User: The target is a bacterial HTH arsR-type domain-containing protein.

Target sequence: MPDNVVRRDTVADTSDDLFRALADPTRRRIMDLLAERGSLTVSELAAQFPDLVASGISKHLMALRATGLVTAARQGRHQLYTIDADAMSRALVPWLARYETYWAGALTRLREAAVEPDGGDAGTL

Starting binder sequence: QYMSEEKLDNLFDRAEEVLEILKKKSKDDEEIKEIDRYLKILKKGKKNRNYYAIYRAAFYLSFYI

Predicted complex (target, then binder):
């Protein structure tokens, strides 16, 4: 590949930053809403968190934006937040590739356990 | 480091399949609602090539392993 002259940029390129940002349940919920609906304003997000003031939502969005995993674009007097799919891919695909064999095995075991009709019959109590 | 789109599509399909099975087995309405949210996120993520959806499904499913 071409010589990329950029020094390590740890904000966008590390799985650890992704996992640390997503350890907070509010930030996970924000990301899930963005993944479900595409782009949302701060007001639209705040409506989904009636126990938080708008400044609390803005602080979480600033933290997510600092990871490089979401972007904000101005549209009139609103900011629209969106998951940066390319940045998300760069952070996650290496992790997914590392655990592909584990995932294949785990899904097979879960499927087999779910298909067994009376799993509790053998081990009840 | 890089996965083919075919392998990524397979992960979407496998995650969706397991979530559907867990949904059918569940007797907890809140669990069913949560599973339905992840199914919706997975379907949209596969269409839009947004791999956050697989990570979230994987993270959720890790609690069943």

Expert: All structures and effects discussed here are computed, with mutants judged by interface scores rather than by experiment.

User: The first mutation is R56Y. Arg56, in binder helix 3, forms a salt bridge with the target's Asp32 and lies against its like-charged Arg28. What happens?

Expert: Predicted affinity decreases sharply, and the mutant cannot be placed reliably on the target. Tyrosine removes the repulsion from Arg28, but losing the salt bridge probably costs more. The starting binder remains the working design.

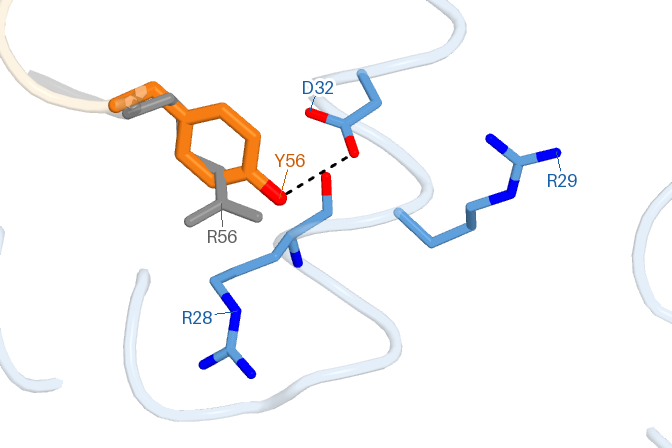
R56Y near target Arg28, Arg29 and Asp32, with the old side chain gray, the new one orange and target residues blue. Each close-up shows one of several predicted models, with close polar atoms joined by dashes; the text follows the consensus of the predictions, so the two can differ.

User: What about Y55F? Tyr55, also in helix 3, sits among the target's Phe19, Leu22, Leu92 and Trp95.

Expert: The score is essentially unchanged, so tyrosine stays. Phenylalanine keeps these neighbors except Leu22, and binder Arg14 gains a hydrogen bond to target Thr108. The hydroxyl appears dispensable in this hydrophobic patch.

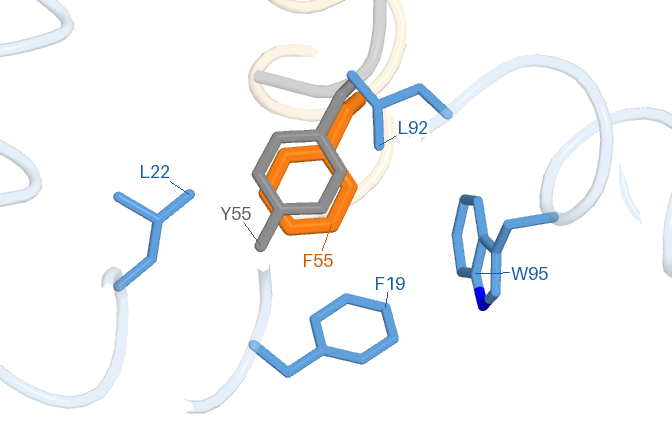
Y55F with target Phe19, Leu22, Leu92 and Trp95.

User: How does R56I fare, replacing the arginine that pairs with target Asp32 beside Arg28?

Expert: It is inferior by the score, again without a dependable binding position. Neither an aromatic nor an aliphatic side chain substitutes for Arg56, which suggests that its charge matters.

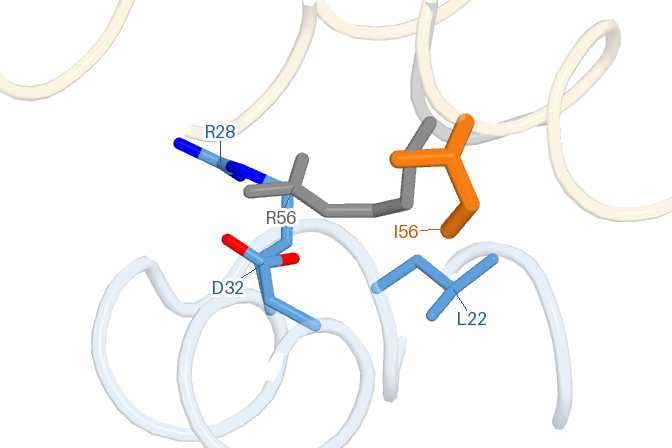
R56I with target Leu22, Arg28 and Asp32.

User: Next is M3I. Met3, in the binder's N-terminal loop, rests against target Leu96, Ala97 and Glu100.

Expert: Predicted affinity increases, and this mutant becomes the working design. Ile3 touches the same residues, so the contacts alone do not explain the gain. A less flexible hydrophobic side chain may give up less freedom on binding.

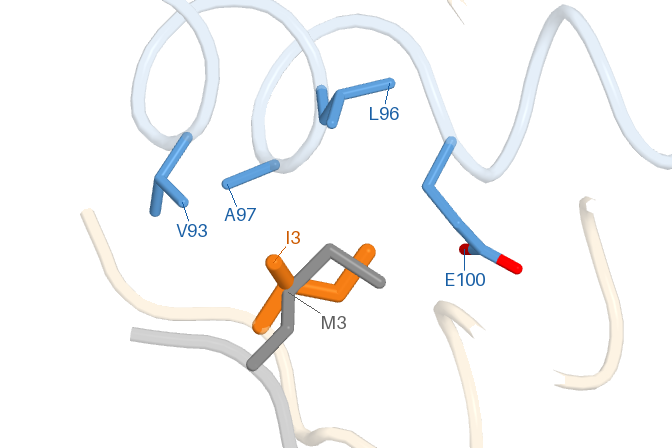
M3I with target Val93, Leu96, Ala97 and Glu100.

User: And L61Q? Leu61, in binder helix 3, contacts target Leu110.

Expert: This mutant is inferior by the score and is dropped. Gln61 makes no consistent contact with the target. A polar amide is probably a poor partner for the nonpolar surface around Leu110.

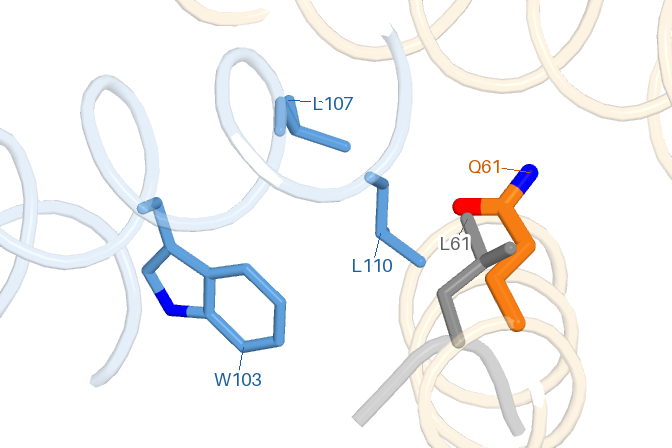
L61Q with target Trp103, Leu107 and Leu110.

User: What does R49I do? Arg49, in the loop before binder helix 3, only grazes target Ala85.

Expert: Predicted affinity holds about level, and arginine stays. Ile49 and binder Tyr51 gain backbone hydrogen bonds to target Ser89, and binder Gln1 meets Ala97. These additions bring no net benefit, and the side chain at 49 seems to matter little.

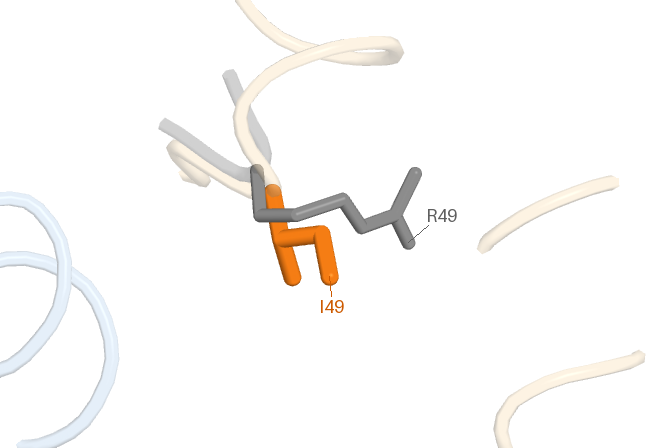
R49I, with no target residue near enough to be drawn.

User: Now Y52K. Tyr52, in binder helix 3, contacts the target's Leu22, Met31, Asp32, Ala35 and Met88, and hydrogen-bonds to Asp32.

Expert: The mutant is far inferior by the score and is rejected. Its placement on the target is uncertain. Lysine could in principle pair with Asp32, but it probably cannot replace a ring that fills a largely hydrophobic pocket while supplying a hydrogen bond.

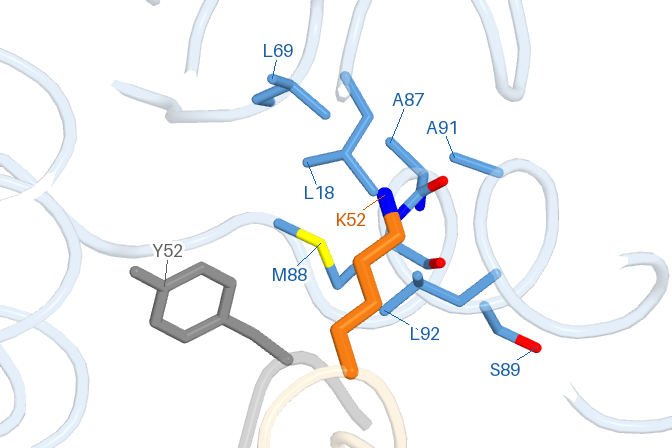
Y52K laid onto the earlier design's pose, with target residues including Leu18, Met88, Ser89 and Leu92.

User: What about R37A? The binder's Arg37, in helix 2, lies near the like-charged target Arg29 in the working design.

Expert: Predicted affinity decreases, so arginine stays. Ala37 has no lasting target contact, and binder Ile3 loses Leu96. Relieving repulsion might have been expected to help, but alanine may be too short to reach nearby Asp32, which arginine pairs with in the starting model.

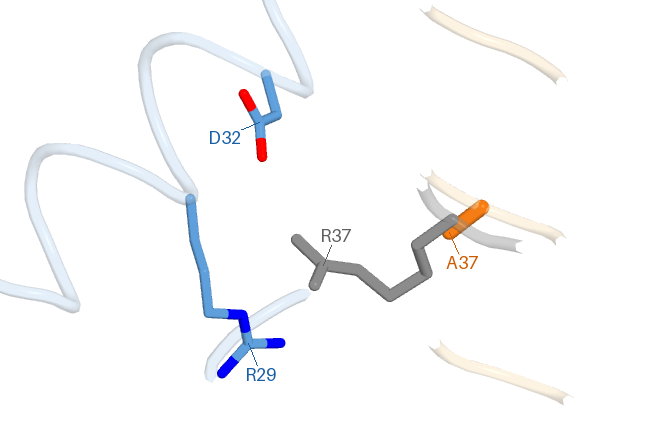
R37A with target Arg29 and Asp32.

User: How about L61I, which swaps the leucine touching target Leu110 for its isomer?

Expert: By the score it is inferior, and leucine is retained. Ile61 does not keep steady hold of the target, while binder Ile21 loses Val115 and Lys25 loses Ala114. Hydrophobicity alone seems insufficient here, and branching next to the backbone may fit less well.

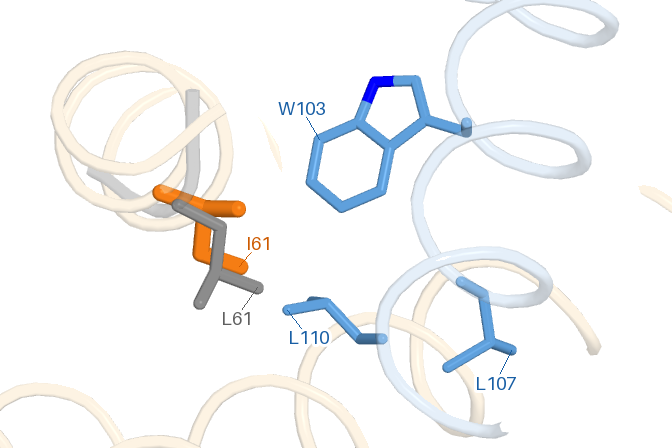
L61I with target Trp103, Leu107 and Leu110.

User: Next is N50D. Asn50, in the loop before binder helix 3, lightly touches target Ile83 and Met88.

Expert: Predicted affinity decreases, and the mutation is discarded. Asp50 brushes the same residues plus Ala35, plausibly an unfavorable, nonpolar setting for a charge. Elsewhere, binder Lys7 gains a salt bridge to Glu100, while Arg14 approaches the like-charged target Arg111.

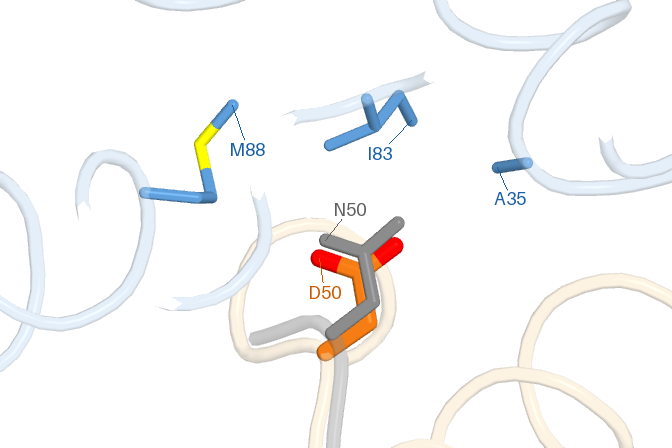
N50D with target Ala35, Ile83 and Met88.

User: What does K44R do? Lys44, in binder helix 2, lies against target Glu36.

Expert: The mutant is superior by the score, and K44R joins M3I in the working design. Arg44 hydrogen-bonds to the backbone of Glu36 and reaches the target's Arg37 and Gly38. Its longer side chain and guanidinium group likely suit the exposed carbonyls where this target helix ends. Binder Tyr51 also gains a backbone hydrogen bond to Ser89, while Leu61 loosens from Leu110.

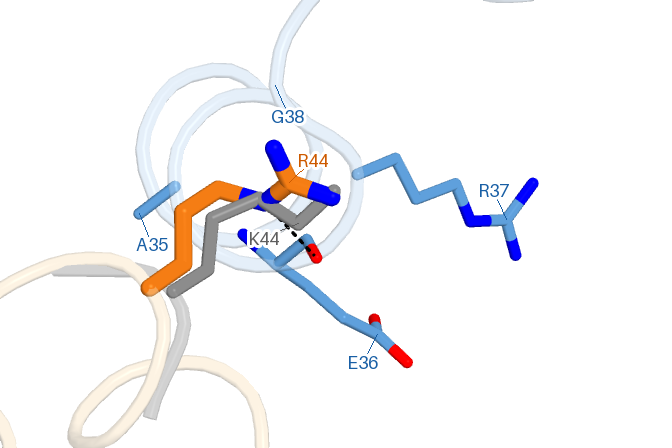
K44R with target Ala35, Glu36, Arg37 and Gly38.

User: And L61V? Leu61 now only skims target Leu107 and Leu110.

Expert: There is a large decrease in predicted affinity, so leucine stays. Val61 touches Trp103 instead, while binder Ile3 loses Leu96 and Glu100, and Leu11 loses Trp103. Glutamine, isoleucine and valine all trail leucine, perhaps because its shape and helix preference keep the binder properly seated despite little direct contact.

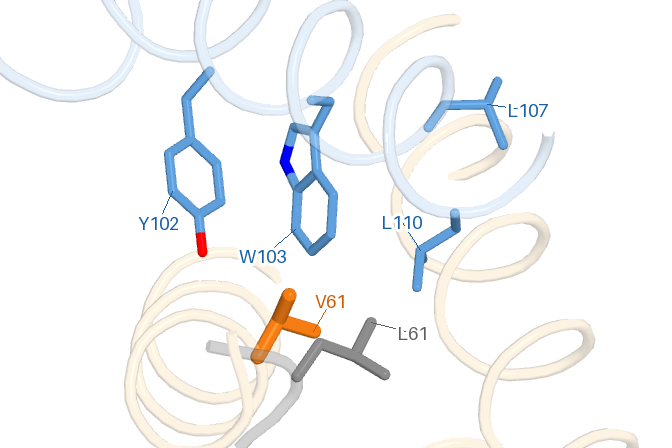
L61V with target Tyr102, Trp103, Leu107 and Leu110.

User: How does Y55I fare, replacing the ring among target Phe19, Leu22, Leu92 and Trp95?

Expert: It is inferior by the score and is not kept. Ile55 retains Leu92 and Trp95 and adds Leu96, but no longer reaches Phe19 or Leu22. Binder Tyr52 also loses packing against Asp32, and gains elsewhere do not compensate. Since phenylalanine is tolerated, this pocket appears to need an aromatic ring's reach.

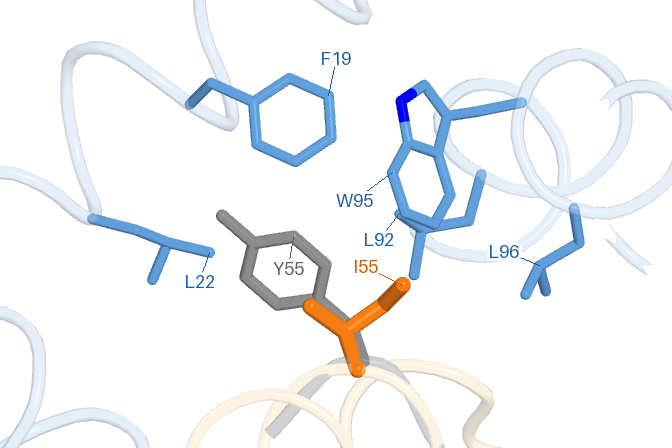
Y55I with target Phe19, Leu22, Leu92, Trp95 and Leu96.

User: Now R14W. Arg14, in binder helix 1, lies along target Leu107 and hydrogen-bonds to Thr108 and the backbone of Ala104.

Expert: Predicted affinity decreases steeply, and arginine is retained. Trp14 contacts Trp103 and Leu107 but makes neither hydrogen bond, and nearby binder Leu11 loses Glu100 and Ala104. The bulky ring probably disturbs the seating of helix 1 as well as removing its polar links.

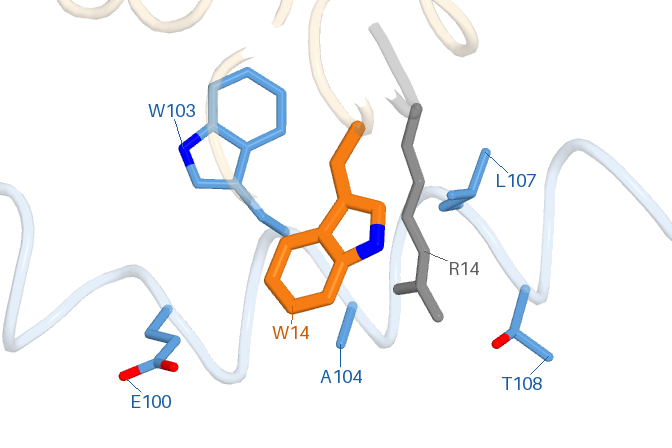
R14W with target Glu100, Trp103, Ala104, Leu107 and Thr108.

User: What about Q1F? Gln1, at the binder's N-terminus, makes only glancing contact with target Val93 and Pro94.

Expert: The score hardly moves, and glutamine stays. Phe1 settles against the target's Val11, Pro94 and Ala97. Added packing at a presumably mobile chain end may be too loose to count for much.

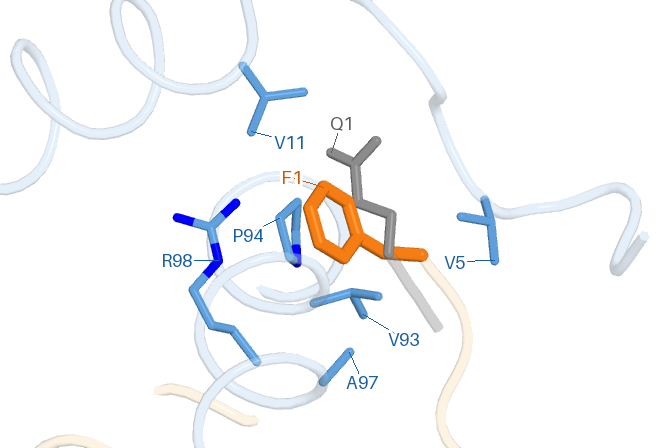
Q1F with target residues including Val11, Val93, Pro94 and Ala97.

User: Next is R37F. In the current working design, binder Arg37 contacts target Glu36 and forms a salt bridge with it.

Expert: Predicted affinity is about the same, so the mutation is not adopted. Phe37 lies against Asp32 and Glu36, with mixed contact changes elsewhere. Given the decrease with alanine, this position seems to need bulk more than a particular charge.

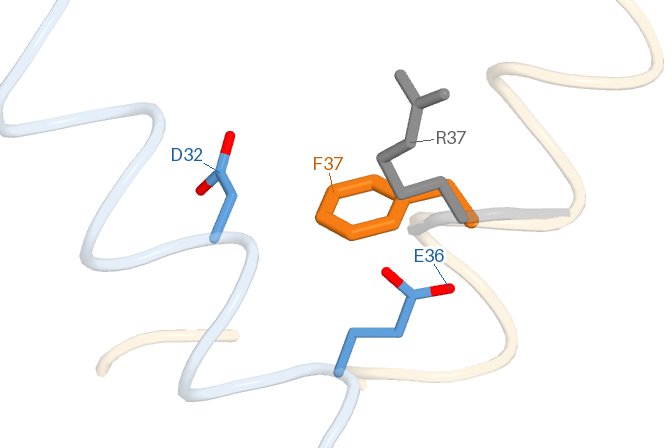
R37F with target Asp32 and Glu36.

User: And I41S? Ile41, in binder helix 2, covers target Asp32, Ala35 and Glu36.

Expert: The mutant is inferior by the score, and isoleucine remains. Ser41 keeps Ala35 and hydrogen-bonds to the backbone of Glu36, but loses the packing against Asp32 and Glu36. The new bond apparently does not make up for the smaller covered surface.

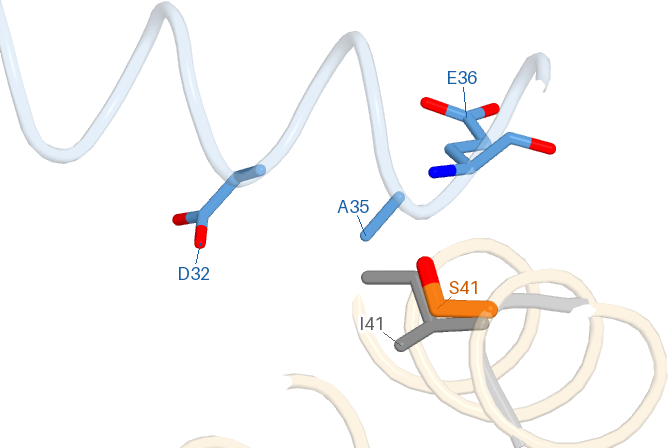
I41S with target Asp32, Ala35 and Glu36.

User: What does A58L do? Ala58, in binder helix 3, touches target Trp103.

Expert: Predicted affinity increases, and A58L enters the working design. Leu58 contacts Trp95 and Leu107 as well as Trp103, probably filling hydrophobic space that alanine leaves empty. Binder Tyr51 also gains Val93, though some contacts elsewhere are lost, including the backbone hydrogen bond from Arg49 to target Ser89.

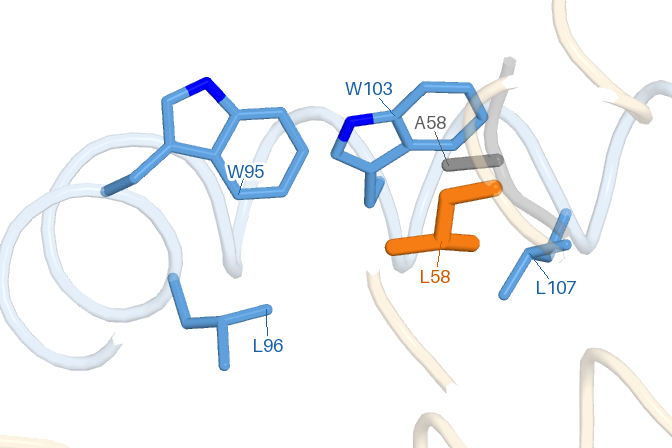
A58L with target Trp95, Leu96, Trp103 and Leu107.

User: How about V18I? Val18, in binder helix 1, nestles against target Leu107, Leu110 and Arg111.

Expert: This mutant is inferior by the score, so valine stays. Ile18 has the same partners, but binder Leu11 loses Glu100 and Trp103, and Ala15 loses Leu107. Although Arg14 and the binder's Arg37 gain contacts, the extra carbon may nudge helix 1 out of an already snug fit.

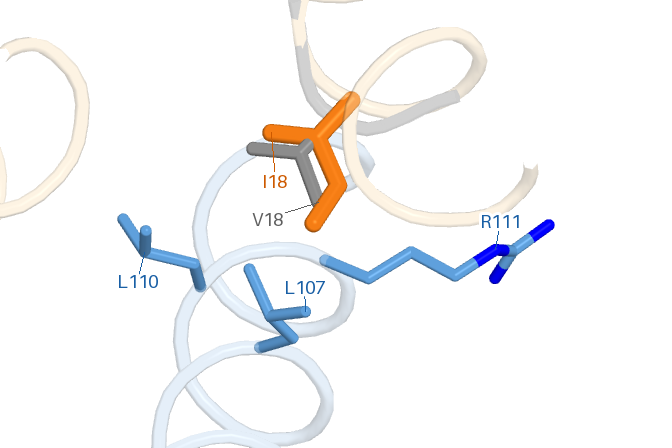
V18I with target Leu107, Leu110 and Arg111.

User: Which design is best overall?

Expert: The M3I+K44R+A58L mutant is far superior to the starting binder by the score, and its interface is predicted with confidence.

Its sequence is: QYISEEKLDNLFDRAEEVLEILKKKSKDDEEIKEIDRYLKILKRGKKNRNYYAIYRALFYLSFYI

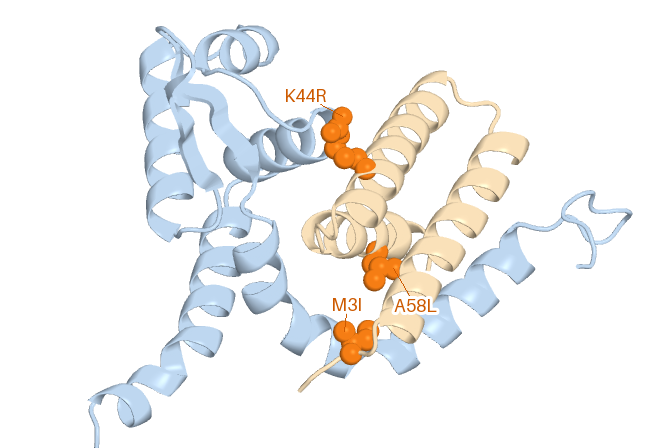
The final complex, with the target pale blue, the binder pale orange and the side chains that differ from the start as orange spheres.

User: What does this target want from a binder?

Expert: The predictions favor a hydrophobic core supplied by binder helix 3. Tyr52 fills the pocket around target Leu22, Met31 and Met88 while hydrogen-bonding to Asp32. Position 55 needs an aromatic ring, tyrosine or phenylalanine, toward Phe19, Leu92 and Trp95. Leucine is preferred at 58, between Trp95, Trp103 and Leu107, and at 61, despite its modest contact. Nearby, isoleucine outperforms methionine at binder position 3.

Around that core, they favor arginines with specific partners: binder Arg56 with target Asp32, Arg44 with the backbone of Glu36, and Arg14 with Thr108. Helix 2 benefits from Ile41 and a sizeable side chain at 37, while helix 1 fits better with valine than isoleucine at 18. Binder positions 1 and 49 tolerate the substitutions tried.

The predictions argue against putting a charge at 50 or 52, shrinking 37, 41 or 55, replacing Arg14 or Arg56 with hydrophobic residues, and using polar or beta-branched side chains at 61. Extra bulk is favored where there seems to be room, as at 58, and disfavored where the fit looks tight, as at 18.